# Reading a minibinder's interface with PurS

The surface this binder covers is made of a helix and two neighbouring loops. The helix mixes nonpolar side chains with glutamates and lysines, the loop leading into it presents an arginine and accessible backbone, and a loop from later in the chain offers a small hydrophobic patch with polar edges. The target is PurS, a subunit of phosphoribosylformylglycinamidine synthase, from Thermoprotei.

Target sequence: MIYKVEFLITNKEGIRDPEGETVKKFIVDKVTNKVEDVRAGKYIVVNVNVSNKEDAENIAKLLLEKTRLYNPVIHKVEVRVKETENCHN

Starting minibinder, 91 residues: SNKTFLKRAMGRIFDYLEERFKDDPEKMEMIQGQRGIYEDEVDKIPDDLDVLLMYIEDYLDIMEKYVLADVSEEEAEEVMEVLRRIVEENQ

The two are predicted to dock like this:
């Protein structure tokens, strides 16, 4: 069964977001003054072939612990695990 | 220390970019804004080489994407090669 594992990687609260600030000042503010804040981040999707959702969640934890997908000092990561439609009958 | 490497590399990167784009006021404002953010945040970053390298790479990506957005592909590659060399030489 294929599970879709989504990682949304953004800067932690209290850490300035230089990409978001650049986008706001040099792109967004040129068009409108009604935008309070711009946050930028990375969206990474990993499709895993496992038997159940718990196994997909364990793989997500392993990837975060054993790889350099993100910088744990600077970033926060939101993880979502979804079933794919091929389990839909 | 690894933090001394980071500060030396980032300082030389910003100095290079400011000199390279000194006649472009908008790019200069971008570069100086990014330098200000870096200066506010750098002391929060622990002295861990992998963390520091990822931190530098985040700034390099922003510089390529926004500072170099409207330069030729050849100029962008030349600039990024210089920046990458600065990081390598200070490691």
């Amino acid at each position: 069964m294929i599970y879709k594992v989504e990682f949304l990687i953004t800067n932690k609260e209290g850490i300035r977001d230089p990409e978001g600030e650049t986008v706001k000042k040099f792109i967004v503010d040129k068009v409108t003054n009604k935008v309070e804040d711009v946050r930028a981040g990375k969206y990474i999707v990993v499709n895993v072939n496992v038997s159940n959702k718990e196994d997909a969640e364990n793989i997500a934890k392993l990837l975060l612990e054993k790889t350099r997908l993100y910088n744990p000092v600077i970033h926060k990561v939101e993880v979502r695990v979804k079933e794919t439609e091929n389990c839909h009958n | 220390s690894n933090k001394t490497f980071l500060k030396r590399a980032m300082g030389r990167i910003f100095d290079y970019l400011e000199e390279r784009f000194k006649d472009d006021p908008e790019k200069m404002e971008m570069i100086q804004g990014q330098r200000g953010i870096y200066e506010d945040e750098v002391d929060k970053i622990p002295d861990d080489l992998d963390v520091l390298l990822m931190y530098i790479e985040d700034y390099l990506d922003i510089m390529e994407k926004y500072v170099l957005a409207d330069v030729s592909e050849e100029e962008a590659e030349e600039v990024m090669e210089v920046l990458r060399r600065i990081v390598e030489e200070n490691q």

Every structure and outcome here is computed, and none is measured.

The binder meets this surface with its second and third helices and the loops that follow them. Each design makes one or more swaps in the parent, meaning the best design so far, and is compared with it.

## Binder helix 3 and the start of the target helix

The first design, Asp58Leu, ranks lower than the parent. Asp58, on binder helix 3, hydrogen-bonds to target His75. Leucine has a similar branched shape but cannot form that bond, which may explain the result. The model cannot place this variant with confidence, so what the leucine touches is unknown.

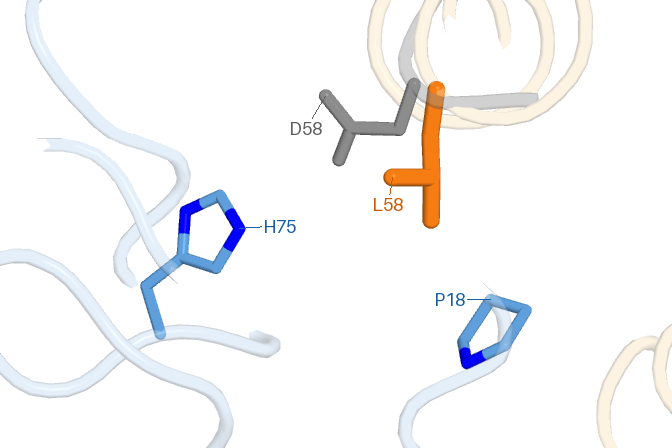
Asp58Leu near target Pro18 and His75, with the old side chain in gray, the new one in orange and target residues in blue. Throughout, dashed lines are the polar contacts of just the one model drawn; only those that persist from model to model count as bonds in the text.

With Ile62Tyr, predicted binding is far weaker. One turn further along helix 3, the parent's isoleucine rests against target Pro18 and Glu19, where the target helix begins. The variant has no reliable bound arrangement. A plausible reading is that the long, rigid tyrosine does not fit where the two helices meet.

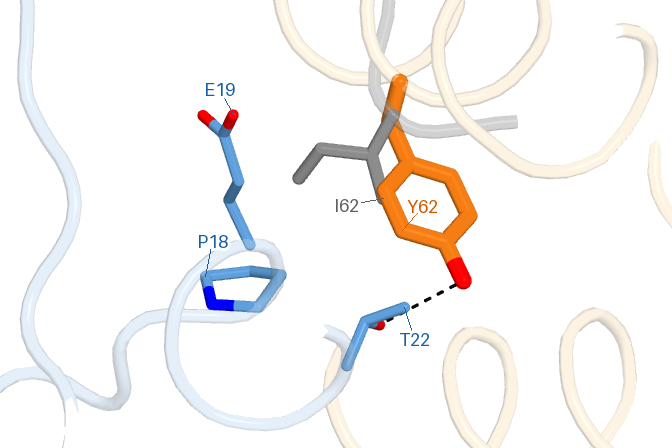
Ile62Tyr beside target Pro18, Glu19 and Thr22.

## Along binder helix 2

Ile37Val+Asp40Pro is expected to hurt. In the parent, Ile37 lies against target Arg16, Pro18 and Glu21, while Asp40 forms a salt bridge with that same arginine. Valine offers less nonpolar surface, and proline both removes the charge and tends to disrupt a helix. The variant's placement is uncertain, and either swap could be responsible.

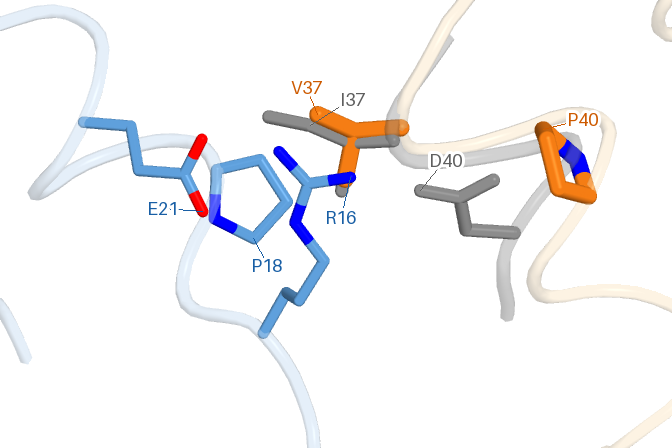
Ile37Val+Asp40Pro with target Arg16, Pro18 and Glu21.

The pair Glu41Ile+Asp58Leu ranks lower. It replaces a glutamate that lies along target Arg16 and the aspartate that bonds to target His75, and no trustworthy complex emerges. Because Asp58Leu ranks lower by itself, this design says little about isoleucine at binder position 41.

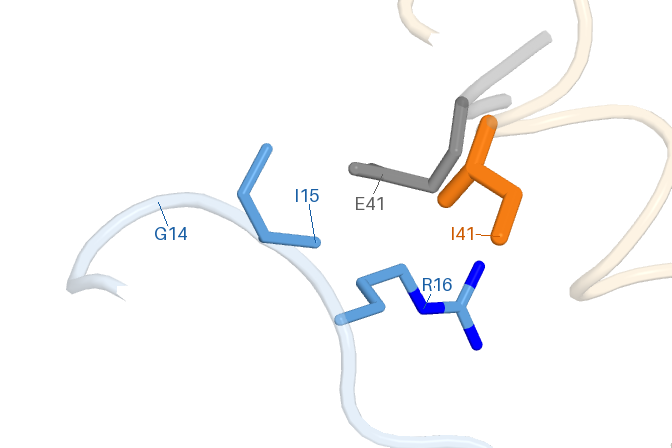
Glu41Ile next to target Gly14, Ile15 and Arg16.

Glu29Trp weakens predicted binding. Early in binder helix 2, Glu29 touches target Lys25 and Phe26 and pairs its charge with the lysine. Tryptophan might seem a natural partner for a phenylalanine, but the model finds no convincing way to seat this variant. The lost salt bridge, the added bulk or both could be the cause.

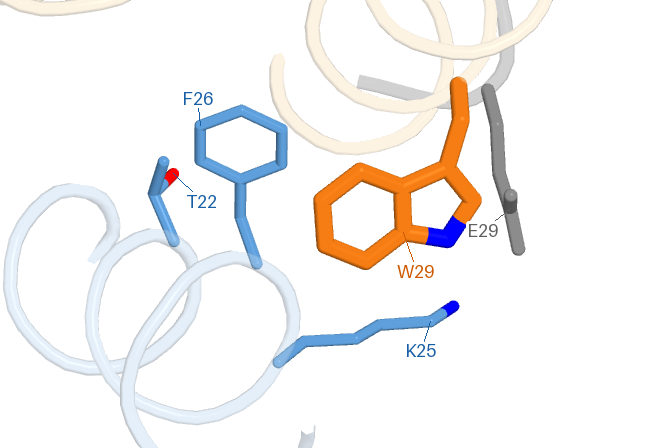
Glu29Trp with target Thr22, Lys25 and Phe26.

Glu41Asn leaves the ranking about where it was. The shorter, neutral asparagine keeps the contact with target Arg16 and adds a hydrogen bond to its backbone. Nearby, binder Asp40 now packs against that arginine, and binder Lys44 against target Ile15. Extra contacts need not add up to a better design, and the swap is not kept.

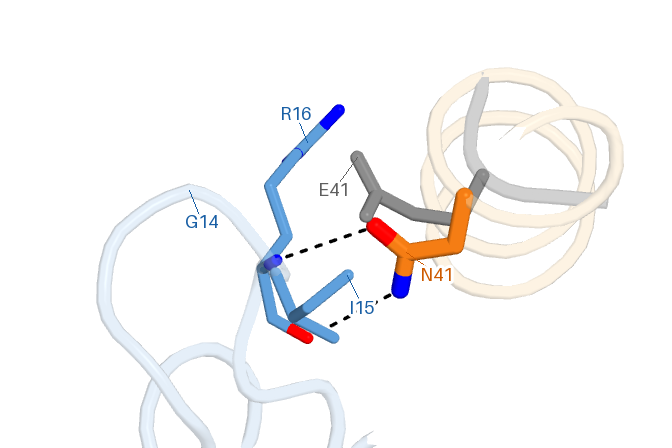
Glu41Asn beside target Gly14, Ile15 and Arg16.

## The target's loops and the ends of the binder helices

Met54Val ranks below the parent. From binder helix 3, methionine stretches across target Arg68, Tyr70 and Asn71. Valine keeps the arginine and asparagine but no longer reaches the tyrosine, and binder Ile45 also loses touch with target Ile74. A short, branched side chain seems unable to cover this loop as well.

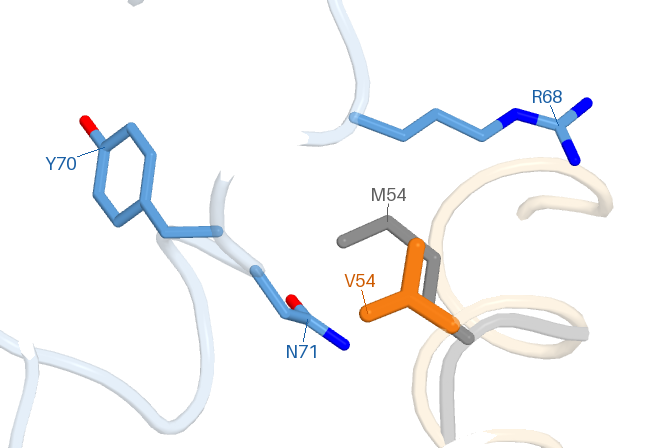
Met54Val against target Arg68, Tyr70 and Asn71.

For Lys44Tyr, predicted binding is weaker. The lysine, at the end of binder helix 2, donates a hydrogen bond to the backbone of target Gly14. Tyrosine finds no lasting partner, and the contact between binder Ile45 and target Ile74 disappears again. A flexible lysine can probably reach backbone that a stiff ring cannot.

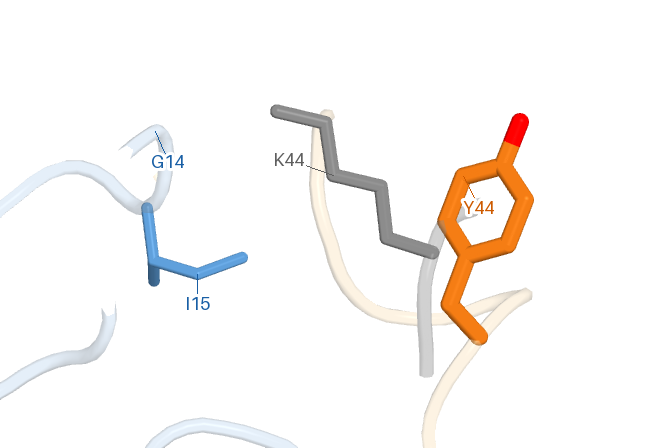
Lys44Tyr near target Gly14 and Ile15.

Tyr66His ranks about level with the parent. In the loop after binder helix 3, tyrosine hydrogen-bonds to target Glu19 and lies against it and target Thr22, Val23 and Ile27. Histidine retains the bond and the Glu19 and Thr22 contacts while giving up the rest, suggesting that the retained part matters more. The starting design remains the parent.

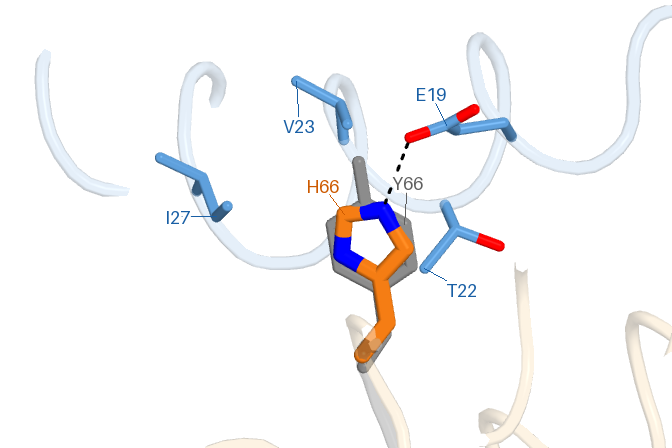
Tyr66His with target Glu19, Thr22, Val23 and Ile27.

Ile45Leu ranks higher, and this design becomes the parent. The residue sits in the loop between binder helices 2 and 3 and touches target Ile74 both before and after the swap, so no new partner explains the gain. Leucine branches further from the backbone and may simply fit the hydrophobic patch more comfortably.

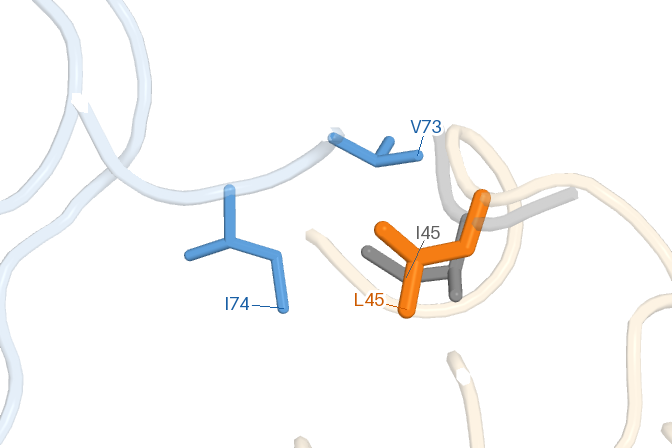
Ile45Leu beside target Val73 and Ile74.

## The rim and the middle of the interface

Gly36Lys+Asp61Asn is expected to hurt relative to the new parent. Both positions lie at the rim: before and after the swaps, binder residue 36 only grazes target Arg16, and binder residue 61 only grazes target Lys42. These contacts do not explain the result. Both swaps do make the binder more positive near positive target residues, which could be unfavorable.

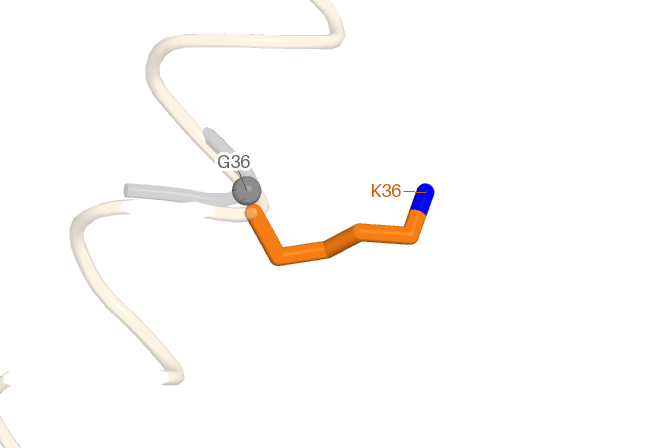
Gly36Lys, with no target residue near enough to be drawn.

Met54Trp gives weaker predicted binding. Tryptophan keeps methionine's contacts with target Arg68, Tyr70 and Asn71 and extends to target Leu69 and His75. Since the smaller valine also ranks lower, the site appears to favor a side chain that combines reach with the flexibility to follow the loop.

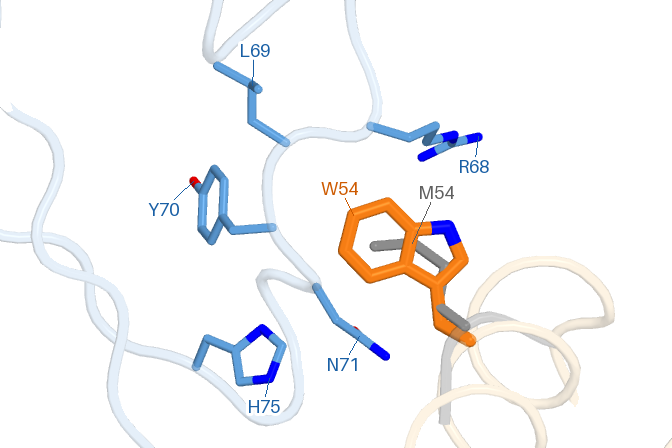
Met54Trp among target Arg68, Leu69, Tyr70, Asn71 and His75.

The design Glu26Leu+Ile37Glu ranks far lower. Binder Glu26 normally touches target Phe26 and forms a salt bridge with target Lys30, which leucine cannot do. The second swap puts a negative charge where binder Ile37 packs beside target Pro18 and the likewise negative Glu21. Either change could be costly, but the complex is too uncertain to inspect and neither swap is tested alone.

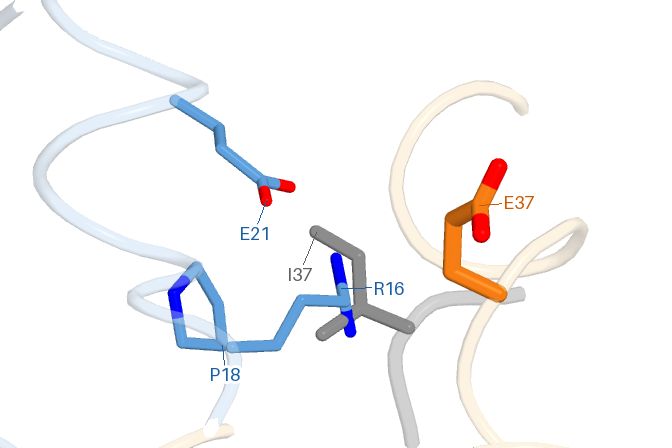
Ile37Glu with target Arg16, Pro18 and Glu21.

With Glu41Asp, predicted binding is essentially unchanged. Aspartate stays against target Arg16, bonds to its backbone and also touches target Ile15, while binder Lys44 recovers a hydrogen bond to target Gly14 that the current parent lacks. As with asparagine, a shorter polar side chain is tolerated without clear benefit, and Glu41 stays.

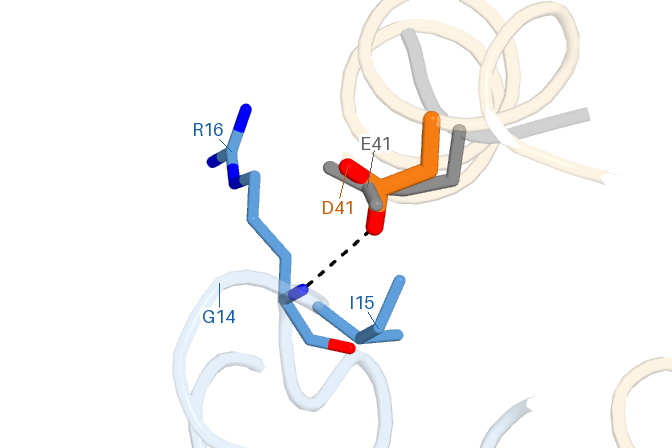
Glu41Asp next to target Gly14, Ile15 and Arg16.

Tyr55Trp ranks lower than the parent. Either ring, projecting from binder helix 3, rests on target Ile74, so the contacts leave the difference unexplained. The wider tryptophan may fit less well at a spot that binder Leu45 also shares.

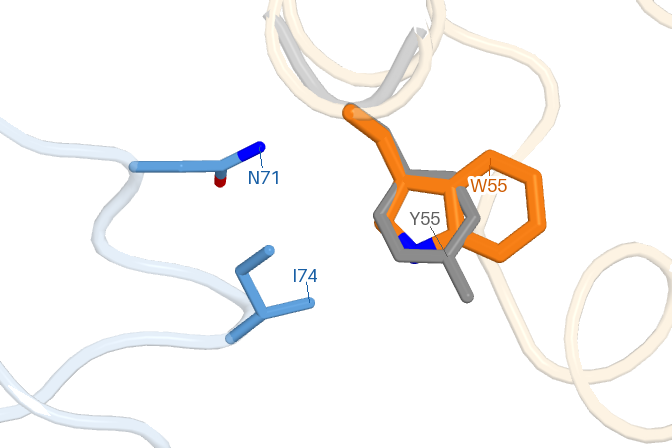
Tyr55Trp near target Asn71 and Ile74.

## Binder helix 2 across the target helix and its leading loop

Gly33Leu strengthens predicted binding and is carried forward alongside Ile45Leu. Glycine has no side chain and makes no consistent contact, whereas leucine reaches target Glu21, presumably along its nonpolar stem. Binder Glu41 also gains contact with target Ile15 and a hydrogen bond to the backbone of target Arg16. Leucine favors a helix much more than glycine does, so it may steady helix 2 as well as fill a gap.

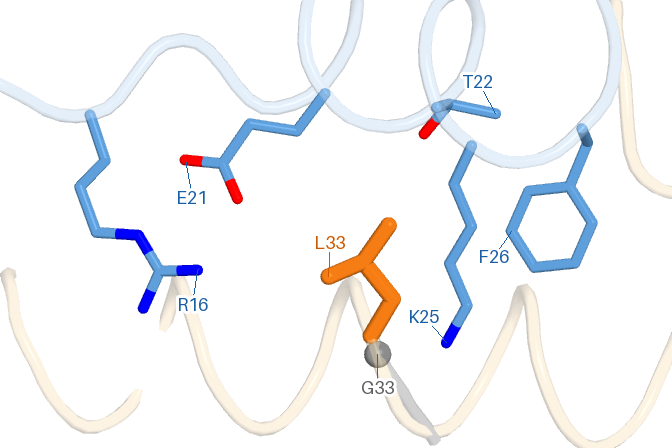
Gly33Leu with target Arg16, Glu21, Thr22, Lys25 and Phe26.

Gln34Leu+Tyr38His is expected to help, and both swaps enter the parent. Binder Gln34 hydrogen-bonds to target Thr22 and the backbone of target Pro18. Leucine trades those bonds for nonpolar contact with the proline, and binder Met30 now meets the threonine. Such a trade can pay because polar groups must shed water to bond at an interface. Binder residue 38 has no persistent target contact in either form, but it could act indirectly, so the credit belongs to the pair.

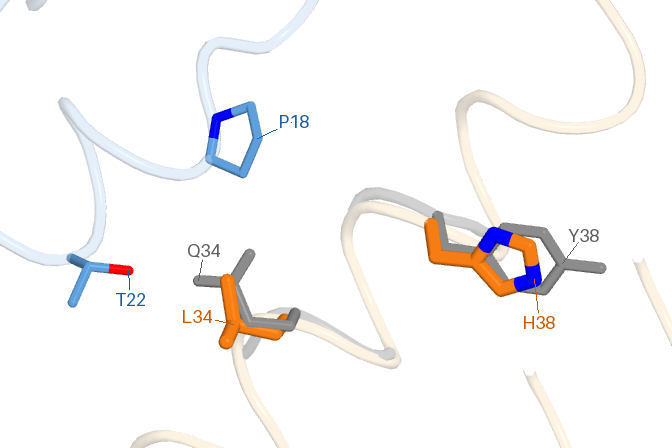
Gln34Leu+Tyr38His near target Pro18 and Thr22.

Leu33Phe makes little difference to the ranking. The ring keeps the contact with target Glu21 and spreads to target Lys25 and Phe26, and binder Glu29 regains its salt bridge to that lysine. In exchange, binder Glu26 loses target Phe26, and binder Leu34 loses target Pro18. The gains and losses may cancel, and leucine stays.

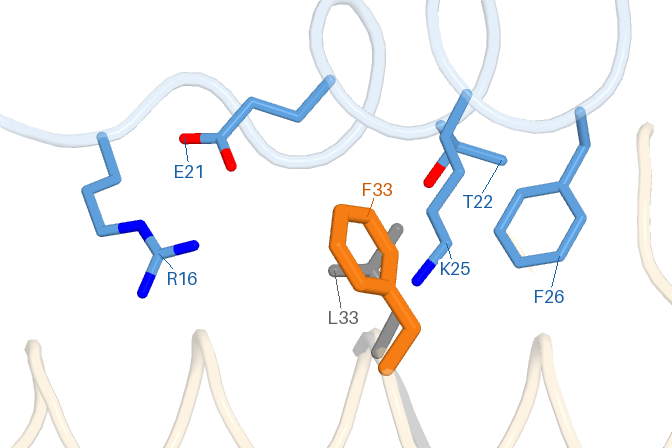
Leu33Phe with target Arg16, Glu21, Thr22, Lys25 and Phe26.

Glu41Gln+Glu81Arg ranks about the same as the parent and is not kept. In this parent, Glu41 touches target Ile15 and Arg16. Glutamine keeps only the arginine, adding a bond to its backbone, while binder Met30 loses contact with target Thr22. Residue 81, on binder helix 4, does not engage the target with either charge.

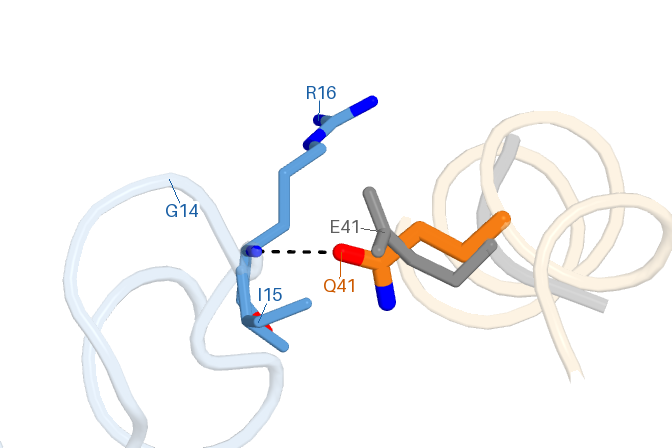
Glu41Gln beside target Gly14, Ile15 and Arg16.

## The whole interface

The best design of the series carries Gly33Leu+Gln34Leu+Tyr38His+Ile45Leu. It ranks far higher than the start, and its interface is predicted with confidence.

Final sequence: SNKTFLKRAMGRIFDYLEERFKDDPEKMEMIQLLRGIHEDEVDKLPDDLDVLLMYIEDYLDIMEKYVLADVSEEEAEEVMEVLRRIVEENQ

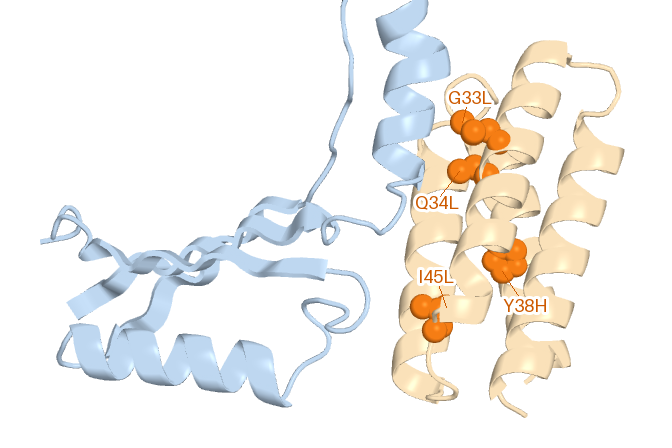
The final complex, with the target in pale blue, the binder in pale orange and the side chains that differ from the start as orange spheres.

The predictions favor nonpolar side chains around the start of the target helix. Binder Leu33, Leu34, Ile37, Tyr59 and Ile62 together cover target Pro18 and Glu21, and binder Met30 continues the cover over target Thr22 and Phe26. Binder position 33 accepts leucine or phenylalanine, whereas position 62 strongly prefers isoleucine to tyrosine. On the later target loop, the favored binder residues are Leu45 and Tyr55 against target Ile74, and a flexible Met54 across target Arg68, Tyr70 and Asn71. Binder Pro46 and Val51 cover target Val73 but are never varied.

Around this core, the modelled interface pairs opposite charges: binder Glu26 with target Lys30, binder Asp40 with target Arg16, and binder Lys65 with target Glu19. Binder position 41 tolerates several polar side chains, and position 66 takes either tyrosine or histidine bonded to target Glu19. Binder Glu29, Lys44 and Asp58 each outrank the replacement tried, although their original polar bonds are absent from the final model.

The predictions argue against larger aromatic side chains at binder positions 29, 44, 54, 55 and 62, against valine at 54 and against leucine at 58. On the less direct evidence of paired swaps, they also discourage charge at 37, proline within helix 2 and a more positive rim. Above all, they favor medium-sized hydrophobic side chains that fit the surface closely, with the surrounding polar residues kept in place.